# Fitting a minibinder to the loops of a blue copper protein

How do you grip a surface made mostly of loops, where acids, lysines and exposed backbone lie among hydrophobic side chains? Covering the greasy parts also strips water from their polar neighbors, which then need new partners. That is the problem posed by our target, a blue (type 1) copper domain-containing protein from Alphaproteobacteria.

Here is the target: MVGEVKVDGGKRLKNLVVYLEPADAKTAAAVKHQRVTQKGRRFNPRISVIVAGGNVTYVNDEDQEIDHNVYSLSKTRKFDIGLASKGSKHTVEFTKPGVVKYYCSVHKNMDGIVVVVPSPYFAVLDKPGEFKLDGVPAGAWRLSAAITHRRYKAKPVALSITGEQPASVELRISRKRRKR

And here is our starting minibinder: QRYRLRLRIPKRGNRAFVNLWDAAARPERLLGQFVYEDGRLIKIQPKSPALAPLLEAMLPRAARVAATGKDED

Backbone model:
Amino acid sequence: MVGEVKVDGGKRLKNLVVYLEPADAKTAAAVKHQRVTQKGRRFNPRISVIVAGGNVTYVNDEDQEIDHNVYSLSKTRKFDIGLASKGSKHTVEFTKPGVVKYYCSVHKNMDGIVVVVPSPYFAVLDKPGEFKLDGVPAGAWRLSAAITHRRYKAKPVALSITGEQPASVELRISRKRRKR
Amino acid sequence: QRYRLRLRIPKRGNRAFVNLWDAAARPERLLGQFVYEDGRLIKIQPKSPALAPLLEAMLPRAARVAATGKDED
């Protein structure tokens, strides 16, 4: 299928993850493992995508004896791996779709993101625009996006895949209404 | 001083971390941390079990750092 992401007000969001969710609540089997390194007092890569039910292995890959941590307070996945020395490895499982921001408790400006998607049918967009999702099985789907900017959300679009190439589907992203 | 306490407050969330460093080591060595949530100590996390008594002894100093927002070097 093909589509285009448009953002209300022209906000230049980055690193959007467009994805399909089955209309019937079963998650397809998918990419189950990702590796994130801690090196140069950074998480590498800073943004990872994983399908729900998979895991991330965090590796302290520093060249010197520099300790790190990885923790998240996200309601999607709360965790804290403790203090991690050079060469240590820690695996965290992610069962719920959502955006999971994580941090090092030792070093400032050291953070990362795991985007947990409900199916293997996703694309990472550097900026809003056109996208293509290949190999999508016929059926009822819901198109949405994971957005790292906390103030923005996608309006999900119901669609059906029949094996024919449809007209471009628009996915609209808008600013969340302020809570009073 | 040999033992230094450095505050780490992330921009989001309700946690603060007070990290205990051994400044006699080269490079400086992390000995453990005190984890605060909503201004309350919720966890003392020594780098190793043998360091737990040292972190307990540092608790009054860690509490001052958490309360004042100022490192102790």

Every structure we discuss, and every rise, fall or lack of change in binding, is estimated by computation rather than measured.

The binder, 73 residues long, meets the target mainly with its strands. Each candidate carries one or more binder mutations, and we compare it with the parent sequence, the best design up to that point.

## Valine in place of Ala66, serine in place of Thr68

We begin in the binder's helix, where neither original residue has a lasting contact with the target. Predicted affinity is higher, and both mutations are carried forward. The new side chains also stay off the interface, but binder Glu37 gains a salt bridge to target Lys78, so the effect may be indirect.

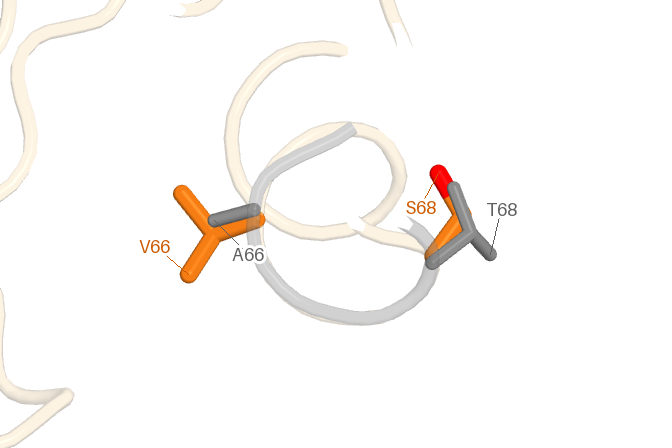
Valine in place of Ala66 and serine in place of Thr68, with old side chains gray and new ones orange; target residues, blue in close-ups, are too distant to appear. The close-ups each come from a single predicted structure, whose polar contacts are dashed; some don't hold up in repeat predictions, and the text doesn't count them.

## Tyrosine in place of Gln33

Binder Gln33 rests against target Leu83 and hydrogen-bonds to Ser105. The calculation strongly disfavors tyrosine here, and cannot place the binder reliably. The ring is probably too bulky for a space that suits a slim amide.

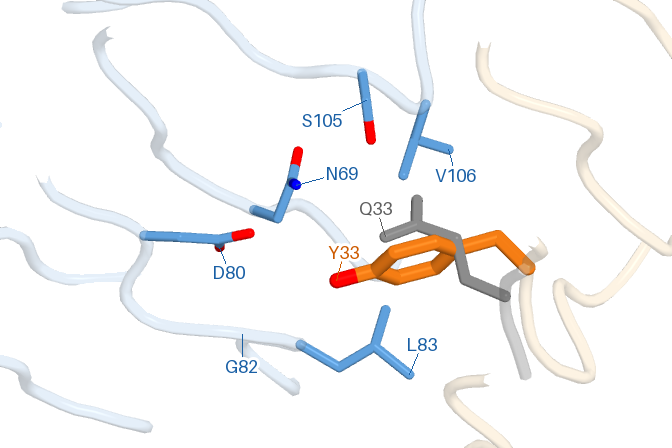
Tyrosine in place of Gln33, near target Leu83, Ser105 and Val106.

## Glutamate in place of Arg15

Now we reverse a charge. Binder Arg15 touches target Leu73 and pairs with Asp80, but also sits near the positive Lys78. Predicted affinity is lower. Glutamate keeps the leucine contact and loses the salt bridge, suggesting that attraction to the acid outweighs repulsion from the lysine.

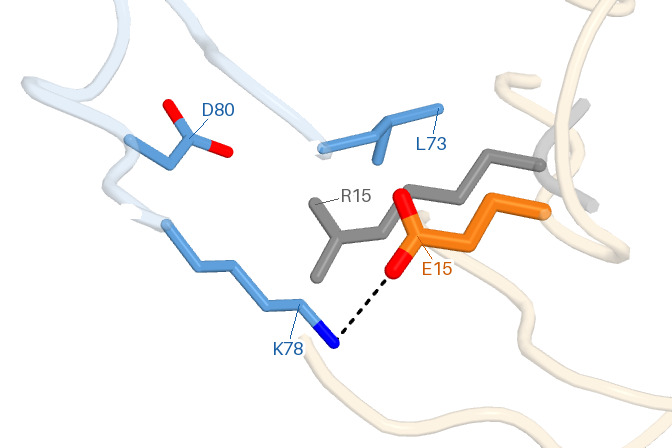
Glutamate in place of Arg15, beside target Leu73, Lys78 and Asp80.

## Lysine in place of Arg15, proline in place of Gln33

This arginine contacts target Leu73 and Asp80, and the glutamine meets Leu83 and Ser105. Together the mutations are predicted to diminish binding sharply, and no trustworthy complex emerges. Proline, lacking a backbone NH, may disrupt the strand, though we cannot separate its effect from lysine's.

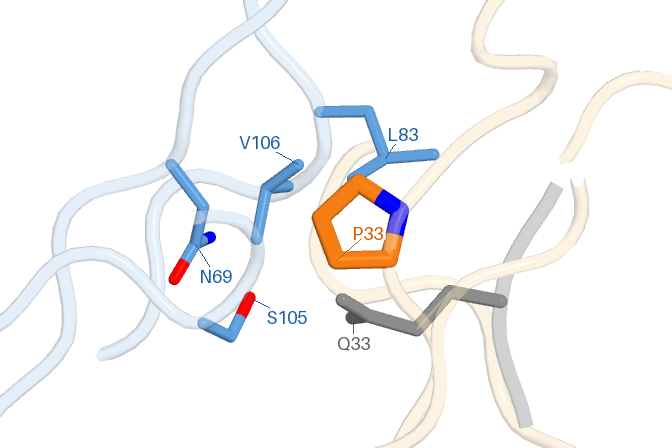
Proline in place of Gln33, overlaid on the parent's pose near target Leu83 and Ser105.

## Tryptophan in place of Gly13 and Asn14, leucine in place of Phe17, histidine in place of Gln45

The binder's loop residues 13 and 14 graze target Leu73, while the phenylalanine lies against Tyr71 and Ser105. The glutamine just reaches target Asp80, Gly82 and Leu83. This candidate is heavily disfavored by the calculation, and its placement is uncertain. A crowded loop or lost aromatic packing could be responsible.

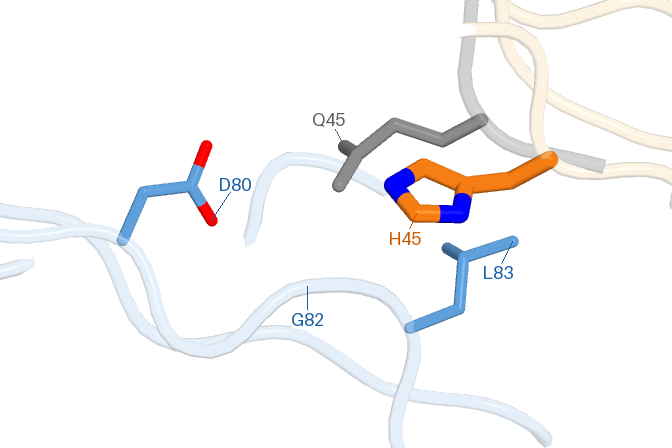
Histidine in place of Gln45, facing target Asp80, Gly82 and Leu83.

## Arginine in place of Gln45

Here that same glutamine, which only skims target Asp80, Gly82 and Leu83, changes alone. The mutation is predicted to boost binding, and it joins the parent sequence. Arginine forms a salt bridge with target Asp80 and leans on Leu83, although binder Arg8 stops packing against target His107. Extra reach and positive charge seem to turn a near miss into a useful contact.

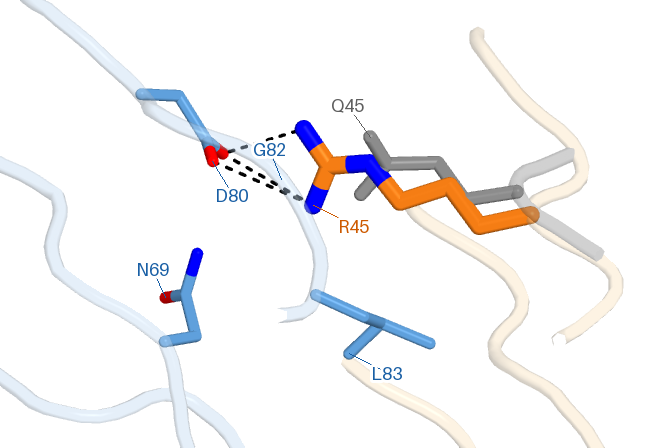
Arginine in place of Gln45, with target Asn69, Asp80, Gly82 and Leu83.

## Alanine in place of Arg8, arginine in place of Leu30

Binder Arg8 hydrogen-bonds to the target backbone at Cys104 and His107, and binder Leu30 nestles among target Asp67, Leu83 and Val106. Predicted affinity is far lower, with no dependable geometry to inspect. Alanine cannot make those side-chain bonds, and arginine brings charge into a largely greasy spot; either might be costly.

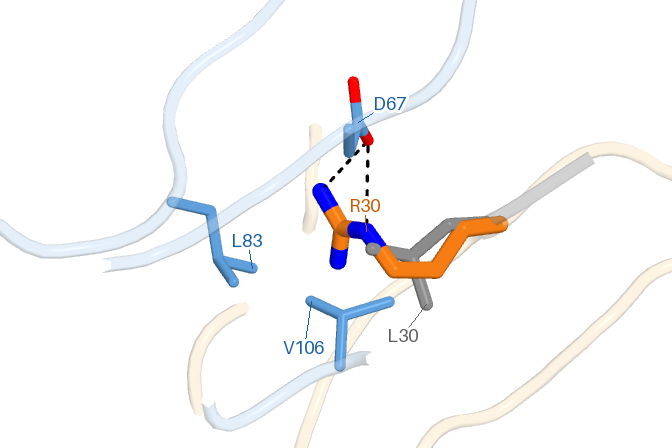
Arginine in place of Leu30, among target Asp67, Leu83 and Val106.

## Glutamine in place of Arg8, glutamate in place of Lys47

The same backbone-binding arginine now changes along with binder Lys47, which pairs with target Asp67 and touches Leu83. The calculation strongly disfavors the combination and finds no convincing arrangement. Setting an acid opposite an acid is a plausible cause, as is glutamine's shorter reach.

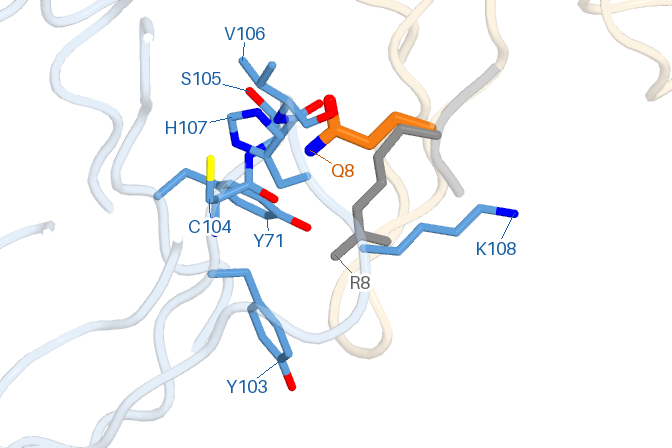
Glutamine in place of Arg8, superimposed on the parent's pose by target Cys104, Ser105, His107 and Lys108.

## Arginine in place of Lys11 and Phe17, phenylalanine in place of Leu30 and Arg45

The lysine has no regular partner. Binder Phe17 covers target Tyr71 and Ser105, while the leucine and arginine share target Leu83, the arginine also pairing with Asp80. We get much lower predicted affinity and an unresolved binding mode. Trading a ring for a charge, and a charge for a ring, probably mismatches both patches.

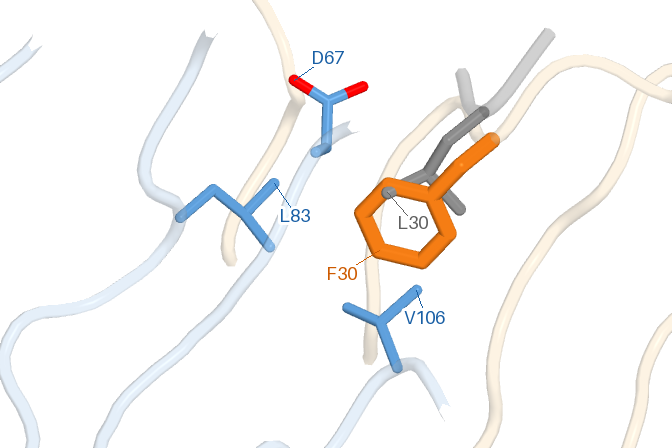
Phenylalanine in place of Leu30, near target Asp67, Leu83 and Val106.

## Aspartate in place of Arg12, glutamate in place of Arg15, methionine in place of Asn19, arginine in place of Gln33

Binder Arg12 sits against the like-charged target Arg150, and binder Arg15 pairs with target Asp80. Both amides hydrogen-bond to target Ser105. These mutations are predicted to diminish binding greatly, leaving the docking in doubt. Glutamate at position 15 is already disfavored alone, and removing the amides may compound the damage.

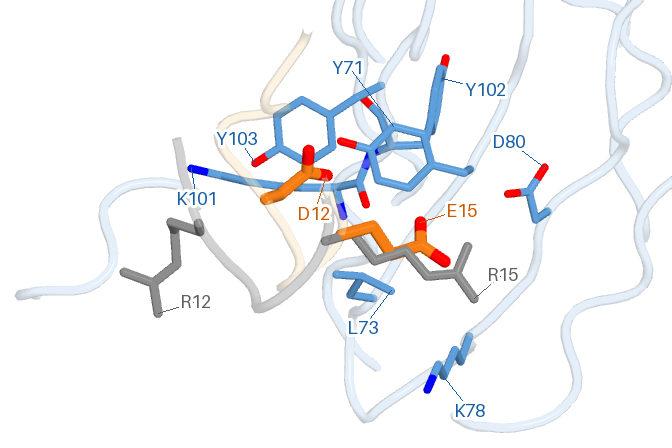
Aspartate in place of Arg12 and glutamate in place of Arg15, laid onto the parent's pose near target Tyr71, Leu73, Lys78, Asp80 and Lys101.

## Phenylalanine in place of Pro10, isoleucine in place of Leu30, leucine in place of Val65, aspartate in place of Lys70

The proline touches target Tyr71, and binder Leu30 meets target Asp67, Leu83 and Val106. The other two positions lack steady contacts. This candidate is favored by the calculation and becomes the parent sequence.

Isoleucine keeps the same neighbors, and phenylalanine settles against target Ser105 and Lys108. Binder Arg12 now hydrogen-bonds to target Tyr71 and contacts Tyr103, while binder Arg8 gives up its bonds to the target backbone. The first strand may fit better this way, but no single mutation can claim the credit.

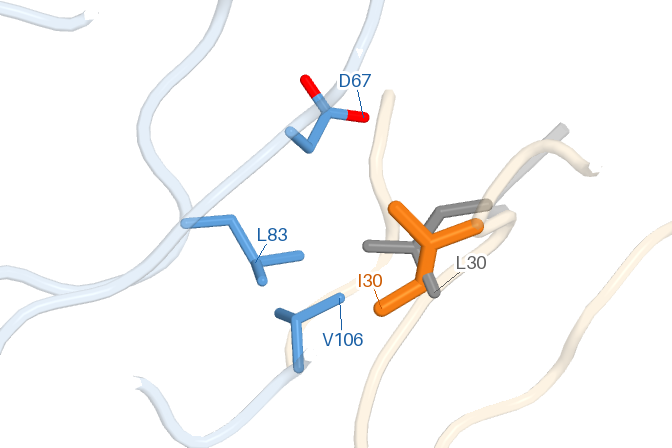
Isoleucine in place of Leu30, with target Asp67, Leu83 and Val106.

## Leucine in place of Arg15, methionine in place of Arg45

Both arginines pair with target Asp80, while touching Leu73 and Gly82 respectively. With these substitutes, predicted affinity is far lower. Leucine still meets target Leu73, and methionine lies along Gly82 and Leu83, so packing apparently cannot make up for leaving the acid without these partners.

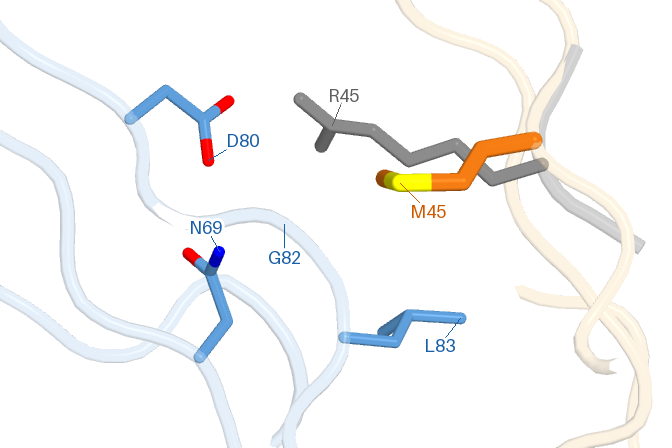
Methionine in place of Arg45, beside target Asp80, Gly82 and Leu83.

## Lysine in place of Arg45

What if the charge stays and the shape changes? The arginine here engages target Asp80 and Gly82. Lysine is strongly disfavored by the calculation. It keeps the salt bridge but loses the glycine contact. Arginine's broad, flat guanidinium may fit better, though the contacts hardly explain so large a drop.

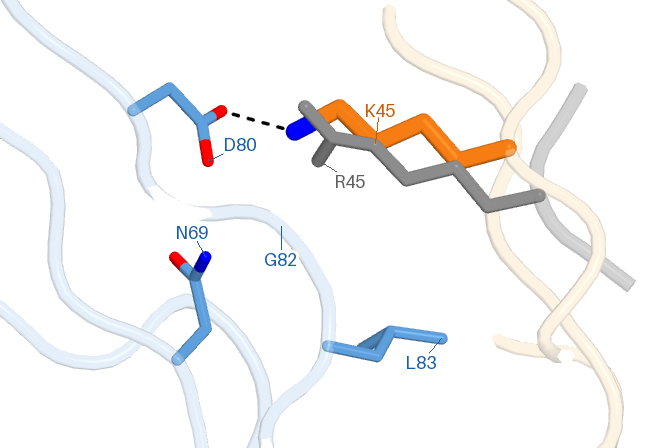
Lysine in place of Arg45, near target Asp80, Gly82 and Leu83.

## Arginine in place of Lys47

Now consider the reverse swap in a binder loop, where Lys47 pairs with target Asp67 and hydrogen-bonds to Ser85. Predicted affinity is essentially unchanged, so the parent sequence keeps lysine. Arginine bridges to target Glu65 as well as Asp67 but loses the serine bond, perhaps an even trade.

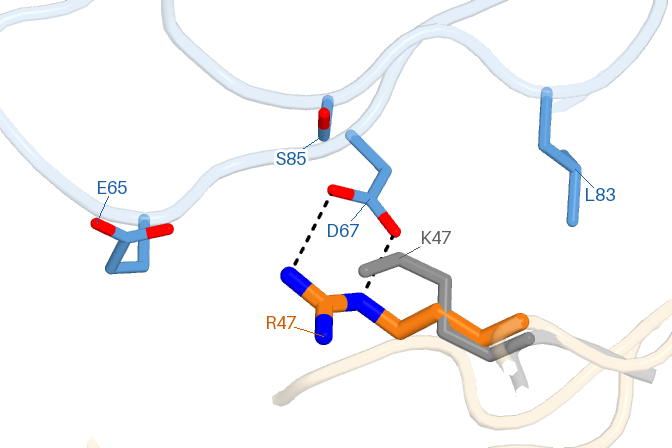
Arginine in place of Lys47, with target Glu65, Asp67 and Ser85.

## Tyrosine in place of Glu37, glutamine in place of Arg45

The original residues form salt bridges with target Lys78 and Asp80, respectively. Replacing them is predicted to diminish binding steeply. Tyrosine finds no stable partner, glutamine scarcely reaches the target, and binder Arg15 also lets go of target Asp80. New contacts around target Glu65 and Asp67 seem unable to offset the broken charge network.

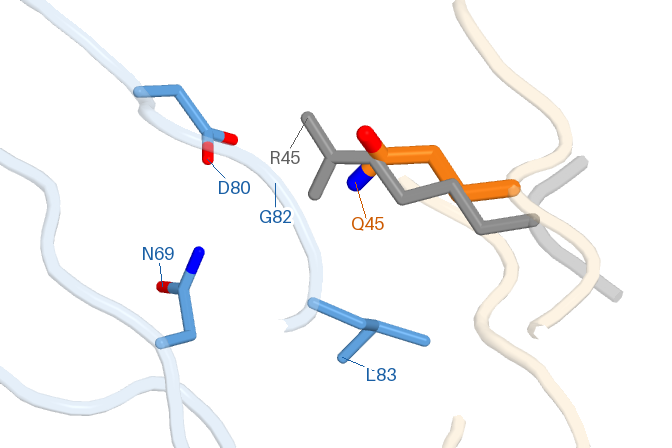
Glutamine in place of Arg45, facing target Asp80, Gly82 and Leu83.

## Isoleucine in place of Arg12, threonine in place of Gly13, leucine in place of Phe17, lysine in place of Arg45

Binder Arg12 and Phe17 both contact target Tyr71, the glycine brushes Leu73, and binder Arg45 pairs with target Asp80. Predicted affinity comes out much lower. Isoleucine shifts to target Arg150, threonine meets Leu73, and leucine only grazes Tyr71 and Ser105. Lysine holds its salt bridge, but binder Arg15 and Glu37 lose theirs. Given its result alone, lysine could explain much of this.

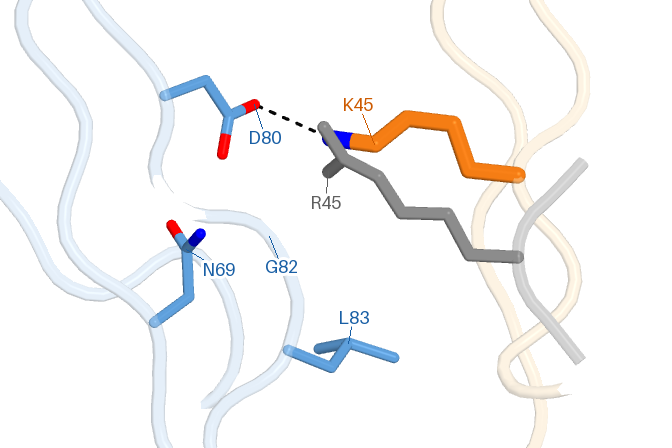
Lysine in place of Arg45, among target Asn69, Asp80, Gly82 and Leu83.

## Leucine in place of Arg15, lysine in place of Asn19

The arginine bridges to target Asp80, and the asparagine bonds to the backbone of target Ser105. The calculation disfavors this pair. Leucine contacts target Tyr71 and Leu73, while lysine bonds to the backbone of Val106. As with glutamate at position 15, the missing salt bridge is a likely contributor.

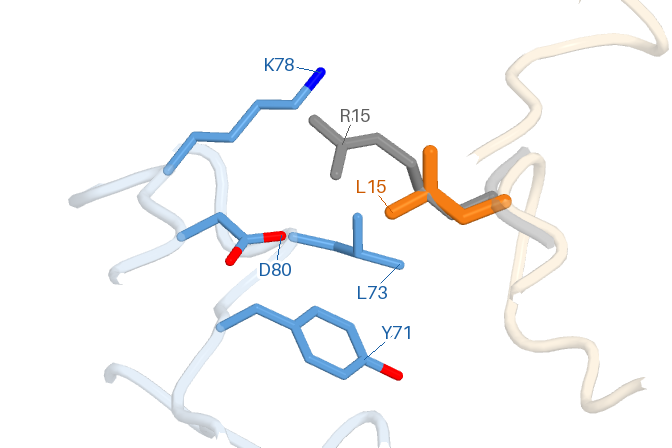
Leucine in place of Arg15, near target Tyr71, Leu73, Lys78 and Asp80.

## Threonine in place of Phe10, leucine in place of Arg12 and Ile30, methionine in place of Arg45

The phenylalanine rests on target Ser105 and Lys108, and binder Arg12 on target Tyr71 and Tyr103. The isoleucine touches target Asp67, Leu83 and Val106, while binder Arg45 holds target Asp80. Predicted affinity is lower. Both leucines preserve the packing, but threonine makes only glancing contact. The hydrogen bond to target Tyr71 disappears, along with the salt bridges from binder positions 37 and 45, and these losses probably share the blame.

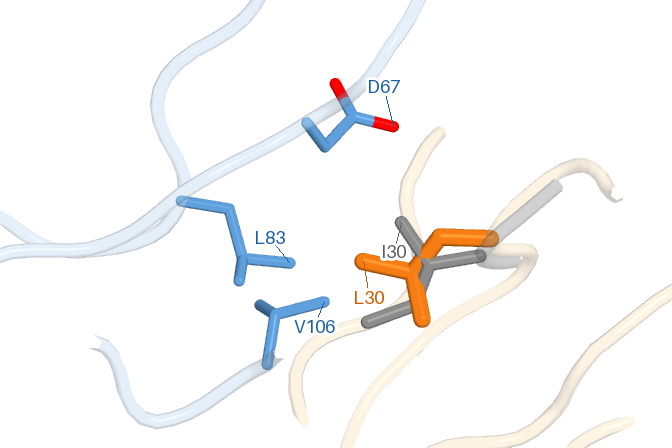
Leucine in place of Ile30, beside target Asp67, Leu83 and Val106.

## What this target wants from a binder

The best design overall carries Phe10, Ile30, Arg45, Leu65, Val66, Ser68 and Asp70. Its predicted affinity is far higher than the starting design's, and its interface is modelled with confidence.

Here is its sequence: QRYRLRLRIFKRGNRAFVNLWDAAARPERILGQFVYEDGRLIKIRPKSPALAPLLEAMLPRAARLVASGDDED

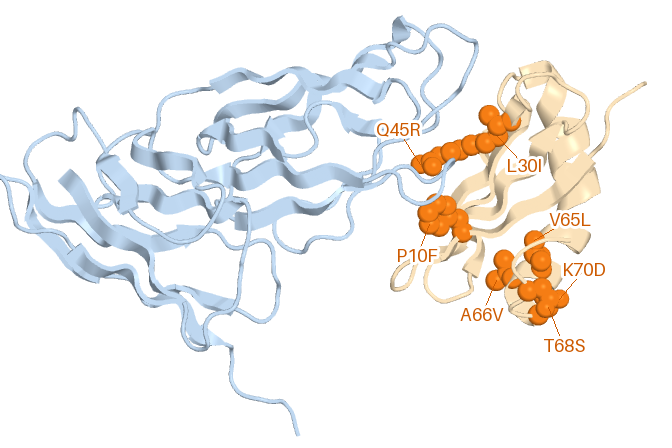
The whole final complex, with the target pale blue, the binder pale orange and side chains that differ from the start as orange spheres.

So what should you take away? The predictions favor arginines at binder positions 15 and 45, converging on target Asp80. Position 45 gives the clearest evidence, since arginine beats both glutamine and lysine in single mutations. The favored design also sets binder Glu37 against target Lys78, and either lysine or arginine at position 47 serves target Asp67.

Alongside those charges, the predictions favor an aliphatic residue at binder position 30 against target Leu83 and Val106, and amides at 19 and 33 bonding to target Ser105. Aromatic rings at binder positions 10, 17 and 21 supply packing, and binder Arg12 engages the target's tyrosines. Of these positions only 33 is tested alone, and 21 never changes, so hold these preferences more loosely.

Finally, the calculations argue against acids facing the target's aspartates, bulk at binder position 33, and giving up a salt bridge to target Asp80 for hydrophobic contact alone.